# Point mutations in a minibinder against a hemerythrin domain-containing protein

Target sequence: MPPLVCELTAHARAKEAVLYGHLLHDERARSRVVEALQELERIRAALTDLELLPAGDDKWPSRLAALADAVRNHFRVEKVELLAIARQALSKAQATELAASYLAERTRIKADLSCFAESR

Starting binder sequence: MTREEKIEIAKEIINEIMDDTADYVEDIKDSGPADEIYYEFAKHFASILFPWLNKFLDKLEKA

The two are predicted to dock like this:
């Protein structure tokens, strides 16, 4: 798996397994979790589209603009919508524990996806 | 549009993405109890995105 796709997939899956799974029990958060995962997929797709563009292709300015828009919207969903819910739903101790779980889960998923495939 | 103009547009957009991402990371830092996990999210996302964007710009400039 290409390193970029692998890293973004691990990022998204670890967020889902660690935090978003907690928030899915809150009905108000559930649709926003789905939106956040869809936004991460849009970013992955936009980056893949840019990687696949031929060097002389004149579409890369519009593709970069699409990436910029996707990134901004991802930050808006995370900060404005989901972080506000998480602040209400999690104690400091829970957030610290989940941050540690995220790091561990990300590492496990990257190993499963073979993000660091050997050159041989 | 000339090649030079296209590269300048790409630099502007890439700098916007990197600045917006860096601002987001700083906004999350030290903000509250849930923010520690979001800080890890933001740091990881930046660590993926920034090297890729710089490599992509290098590709455009060399083409």
């Amino acid at each position: 798996m290409p390193p970029l796709v692998c890293e973004l997939t691990a990022h998204a899956r670890a967020k889902e397994a660690v935090l978003y799974g907690h928030l899915l029990h809150d009905e108000r958060a559930r649709s926003r979790v789905v939106e956040a995962l869809q936004e991460l997929e849009r970013i992955r797709a936009a980056l893949t589209d840019l990687e696949l563009l031929p060097a002389g292709d004149d579409k890369w300015p519009s593709r970069l603009a699409a990436l910029a828009d996707a990134v901004r919207n991802h930050f808006r969903v995370e900060k404005v919508e989901l972080l506000a819910i998480a602040r209400q739903a999690l104690s400091k101790a829970q957030a610290t524990e989940l941050a540690a779980s995220y790091l561990a889960e990300r590492t496990r998923i990257k190993a499963d996806l073979s993000c660091f495939a050997e050159s041989r | 549009m000339t090649r030079e103009e296209k590269i300048e547009i790409a630099k502007e957009i890439i700098n916007e993405i990197m600045d917006d991402t860096a601002d987001y990371v700083e906004d999350i830092k030290d903000s509250g109890p849930a923010d520690e996990i979001y800080y890890e999210f933001a740091k990881h996302f930046a660590s993926i995105l920034f090297p890729w964007l710089n490599k992509f710009l290098d590709k455009l400039e060399k083409a």

The target was a hemerythrin domain-containing protein from Nannocystis pusilla, or possibly one domain of it, and the binder had 63 residues. All structures and binding effects described here were computed, and none was measured.

The site was largely helical. In the starting design, binder helix 1 ran along target W60, L64, A68 and F75, forming salt bridges with R72 and K79. Binder helix 2 covered a hydrophobic stretch that included target L8, L19, I43, L47 and L83, and met polar groups such as E7, H11 and R106. Each mutant was compared with the parent, meaning the best design up to that point.

## T21S

T21S, in binder helix 1, gave a poorer predicted binder than the starting design. Serine kept threonine's contact with target F75, while binder Y38 lost its hydrogen bond to target E78. The missing methyl group may have left the aromatic ring less well covered, but the contacts did not establish a cause. T21 was retained.

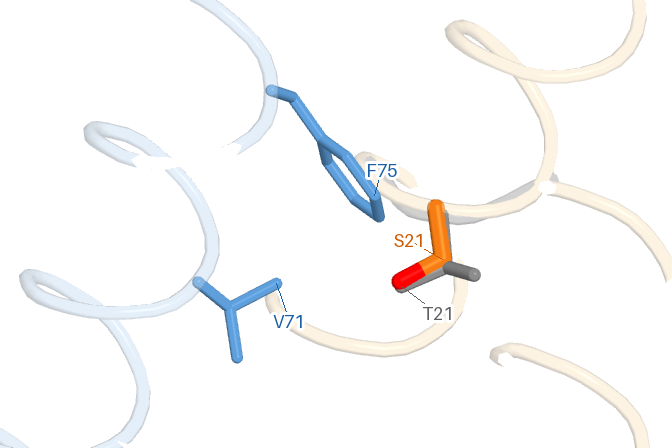
T21S beside target V71 and F75, with the old side chain in gray, the new one in orange and target residues in blue. Here and below, any dashes link polar atoms that lie close in one sampled model; the discussion ignores those that don't recur across predictions.

## F45V

The helix 2 mutant F45V was also a poorer predicted binder and was dropped. Phenylalanine had reached target L8, H11, I43, V71 and F75, whereas valine reached only H11 and F75. Neighbouring binder residues gained contacts, but hydrogen bonds from binder Y38 and H44 were lost. Valine was probably too short for this mostly hydrophobic pocket, and its β-branching is also less suited to a helix.

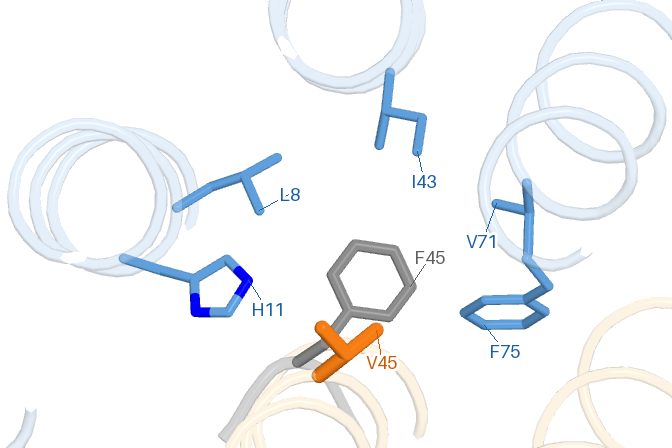
F45V among target L8, H11, I43, V71 and F75.

## H44D

With H44D, predicted binding was about the same. The helix 2 histidine had hydrogen-bonded to target E7, H11, Y102 and R106. Aspartate kept the bonds to H11 and Y102, lost the one to E7, and formed a salt bridge with R106. The new charge pair plausibly offset the loss, and the parent was kept.

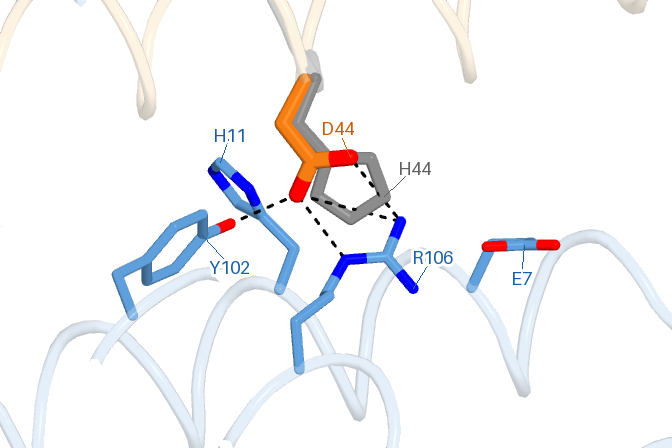
H44D with target E7, H11, Y102 and R106.

## Y38V

Y38V was neither a better nor a poorer predicted binder. Near the start of helix 2, tyrosine had lain against target L19, E78, L82 and L83 and hydrogen-bonded to E78, while valine touched only L83. Binder Y24 gained a hydrogen bond to E78, which may have compensated in part, though the contacts did not fully explain why so large a truncation was tolerated. It was not carried forward.

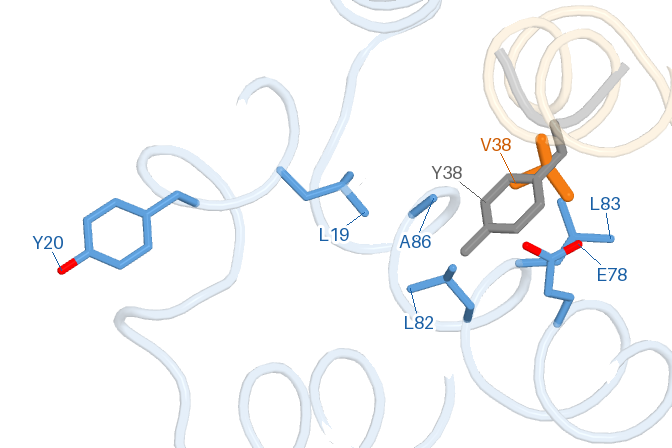
Y38V near target L19, E78, L82 and L83.

## I7V

Shortening the helix 1 residue I7 to valine, I7V, left predicted binding essentially unchanged. Both side chains only grazed target W60, so the deleted methyl group probably had little to contribute to the interface. The starting design remained the parent.

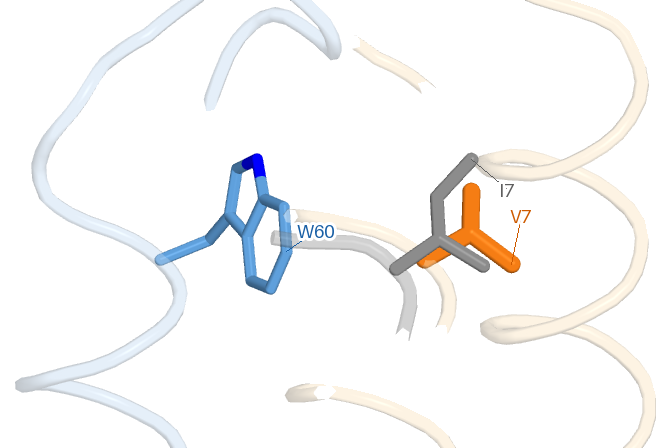
I7V next to target W60.

## A10N

A10N, in helix 1, produced a better predicted binder. Alanine had touched only target W60, and asparagine extended to P61 and L64 as well. It made no hydrogen bond to the target, which suggested that fuller coverage of this patch mattered more than polarity. Elsewhere, binder K55 gained a salt bridge with target E51 and binder K6 lost contact with W60. This mutant became the parent.

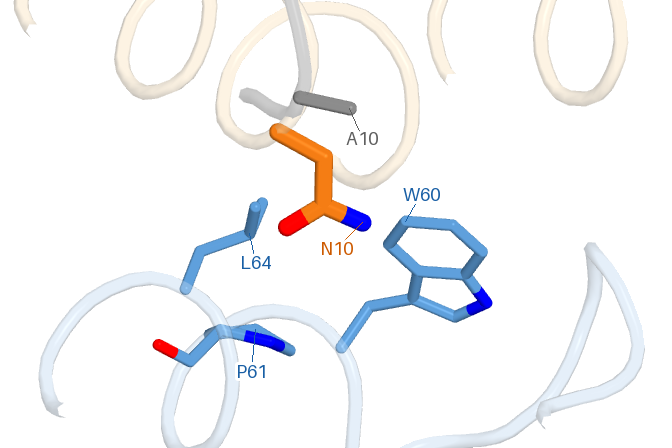
A10N against target W60, P61 and L64.

## F56L

On the A10N parent, F56L yielded a comparable predicted binder. Phenylalanine, late in helix 2, had contacted target L47, L50, E51 and W60, and leucine retained L50 and W60. A smaller hydrophobic side chain apparently sufficed, perhaps helped by new contacts from binder W52 and K55 to target M1. The mutation was not kept.

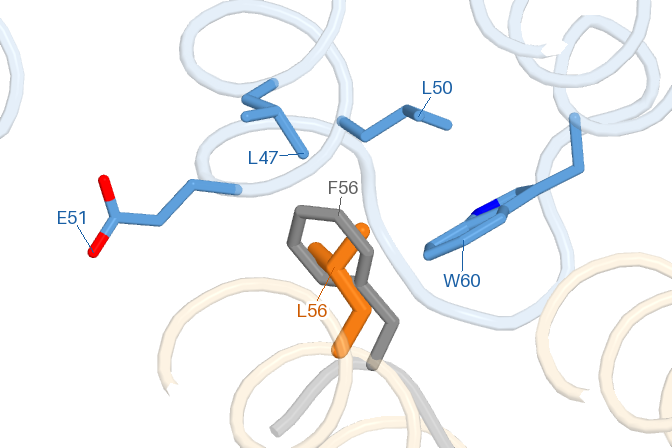
F56L with target L47, L50, E51 and W60.

## A63I

A63I made no appreciable difference to predicted binding. The binder's C-terminal alanine had scarcely reached A55 in a target loop, and isoleucine made fuller contact with it. A small hydrophobic contact at a probably mobile chain end may have been worth little, and alanine stayed.

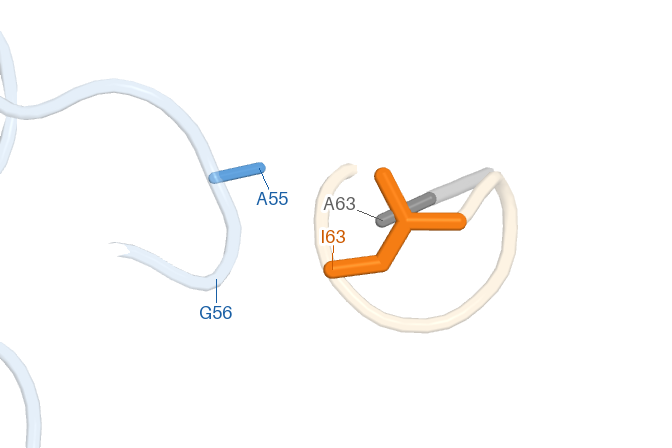
A63I near target A55 and G56.

## W52R

The W52R mutant was a better predicted binder than its parent. In that parent, the helix 2 tryptophan had rested against target L4 and E51. Arginine kept the L4 contact, reached L47 and formed a salt bridge with E118, near the target's C-terminus. Its aliphatic stem could cover the leucines while its charged tip met the carboxylate, a combination that probably outweighed the contacts lost elsewhere. A10N/W52R became the parent.

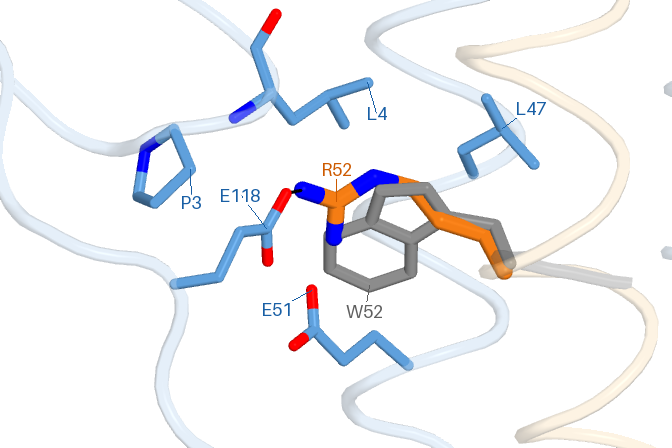
W52R with target L4, L47, E51 and E118.

## D20T

Adding D20T resulted in a similar predicted binder. The helix 1 aspartate had formed a salt bridge with target R72, and threonine instead leaned against F75. Exposed salt bridges often contribute little because water competes for both charges, so the two interactions may have been of similar value. D20 was retained.

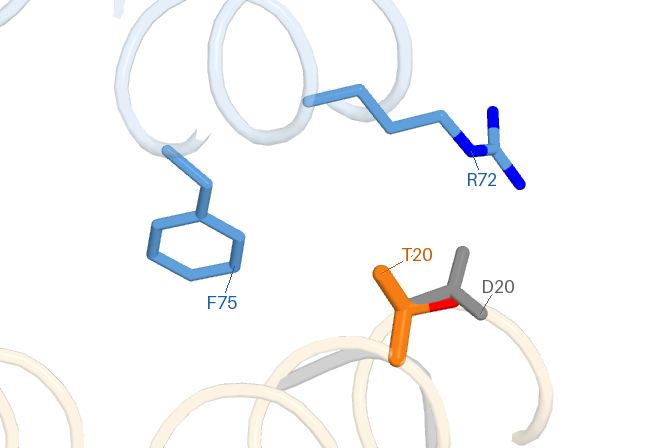
D20T beside target R72 and F75.

## F41M

Predicted binding held level with F41M. Methionine contacted the same target residues as the helix 2 phenylalanine, namely K15, L19 and Y102. A long, flexible hydrophobic side chain thus seemed able to stand in for the ring. The parent did not change.

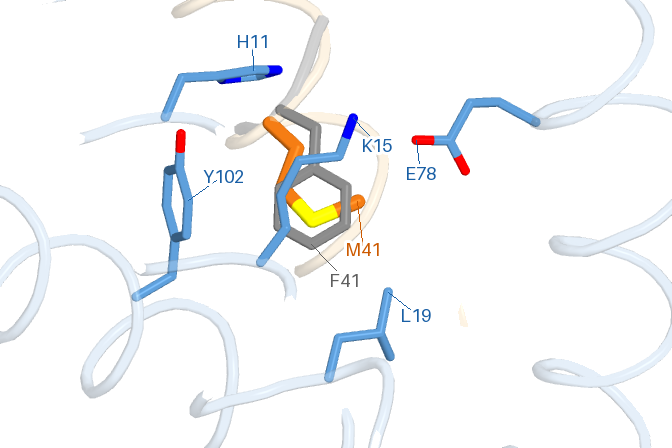
F41M among target K15, L19 and Y102.

## H44D on the A10N/W52R parent

In this new background, H44D was again an equivalent predicted binder and was not adopted. Aspartate once more gave up the hydrogen bond to target E7, preserved those to H11 and Y102, and paired with R106. The repeated result suggested that this polar cluster accommodated either side chain.

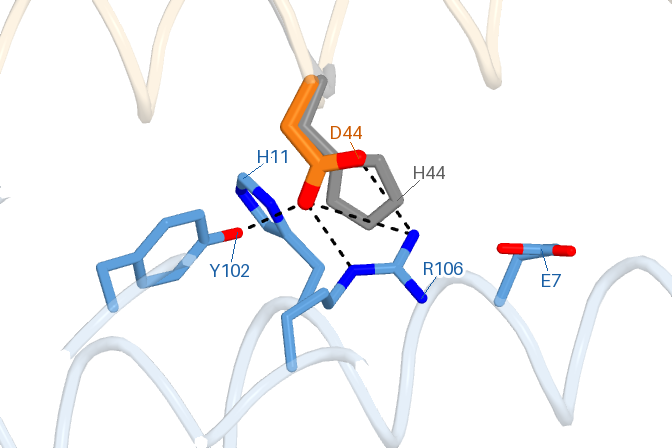
H44D in the A10N/W52R background, with target E7, H11, Y102 and R106.

## A63L

A63L was about as good a predicted binder as the parent. Like isoleucine, leucine turned a marginal approach to target A55 into a contact, although binder N10 and L60 both lost touch with target W60. Neither larger residue had helped at the C-terminus, consistent with a peripheral position, and A63 was kept.

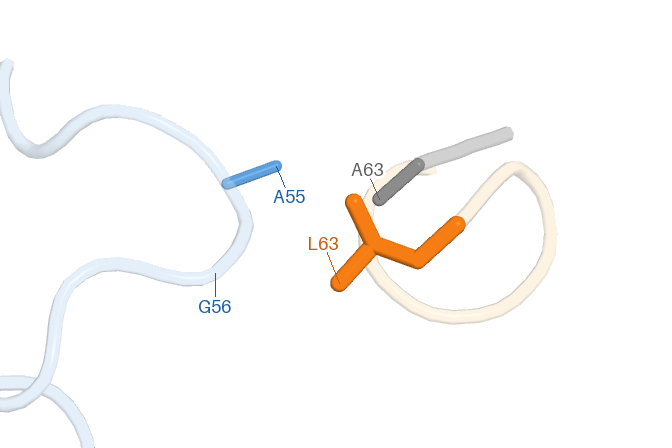
A63L near target A55 and G56.

## E36D

The conservative mutation E36D had little effect on predicted binding. At the start of helix 2, glutamate had hydrogen-bonded to target T96 and touched A99. The shorter aspartate kept the T96 bond and exchanged the A99 contact for a salt bridge with K92, while binder Y38 lost its bond to target E78. These changes appeared to balance, and E36 remained.

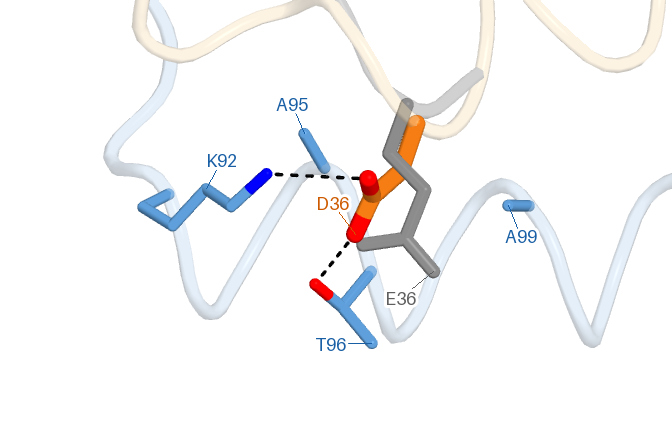
E36D with target K92, T96 and A99.

## L60F

L60F likewise gave a predicted binder on a par with the parent. Leucine, near the end of helix 2, had contacted target W60, and phenylalanine added A55. Binder N10 lost target P61 and binder R52 lost target L47, which may have cancelled any benefit from the larger ring. The mutation was set aside.

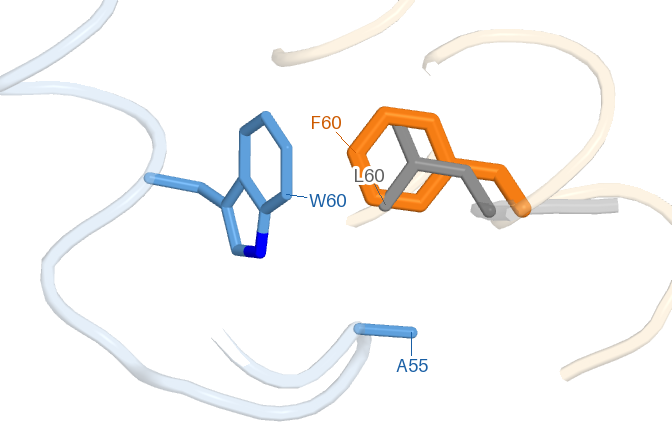
L60F beside target A55 and W60.

## F45L

For F45L, predicted binding was roughly unchanged, and the parent was kept. Phenylalanine here had contacted target L40, I43, V71 and F75. Leucine retained L40 and F75, and binder L49 took over the contact with V71. Set against the earlier valine mutant, though in a different background, this suggested that the pocket required hydrophobic reach but not necessarily an aromatic ring.

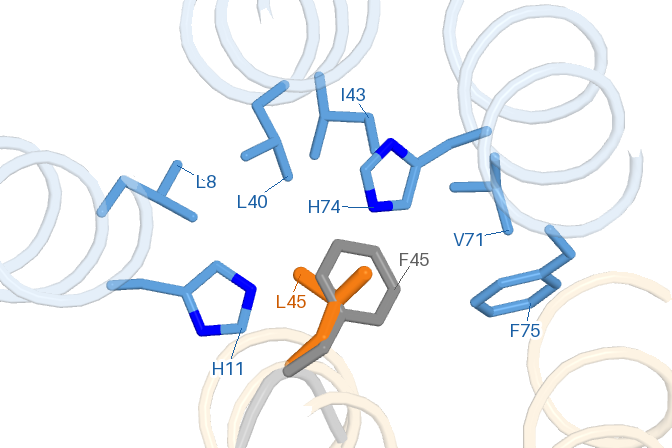
F45L among target L40, I43, V71 and F75.

## The final design

The best design was A10N/W52R, a far better predicted binder than the starting design, with a confidently modelled interface.

Final binder sequence: MTREEKIEINKEIINEIMDDTADYVEDIKDSGPADEIYYEFAKHFASILFPRLNKFLDKLEKA

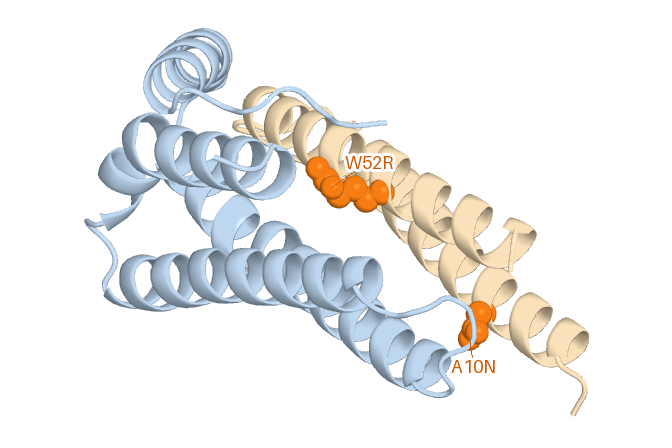
The whole final complex, with the target in pale blue, the binder in pale orange and the side chains that differ from the start as orange spheres.

## What the target wants from a binder

The predictions favored a hydrophobic core with charge pairs at its edges. The gains came from binder position 10, where asparagine covered target W60, P61 and L64 more fully than alanine, and position 52, where arginine combined leucine contacts with a salt bridge to target E118. In the final model, binder K55 also paired with E118.

Within the core, the predictions favored phenylalanine or leucine at binder positions 45 and 56, phenylalanine or methionine at 41, and threonine over serine at 21, against target F75. Position 44 accepted histidine or aspartate as a hydrogen-bonding partner for target H11 and Y102, and position 36 accepted either acidic residue. Binder I13, I14, I17, I37, I48 and L49 supplied further hydrophobic contacts, and D27 and D35 paired with target K79 and R87, but none of these was varied.

The mutations to avoid, on these predictions, were valine at 45 and serine at 21, both of which shrank a side chain facing target F75. The substitutions tried at binder positions 7, 20 and 38 were tolerated without benefit, and extra hydrophobic bulk at 60 or 63 brought no predicted gain.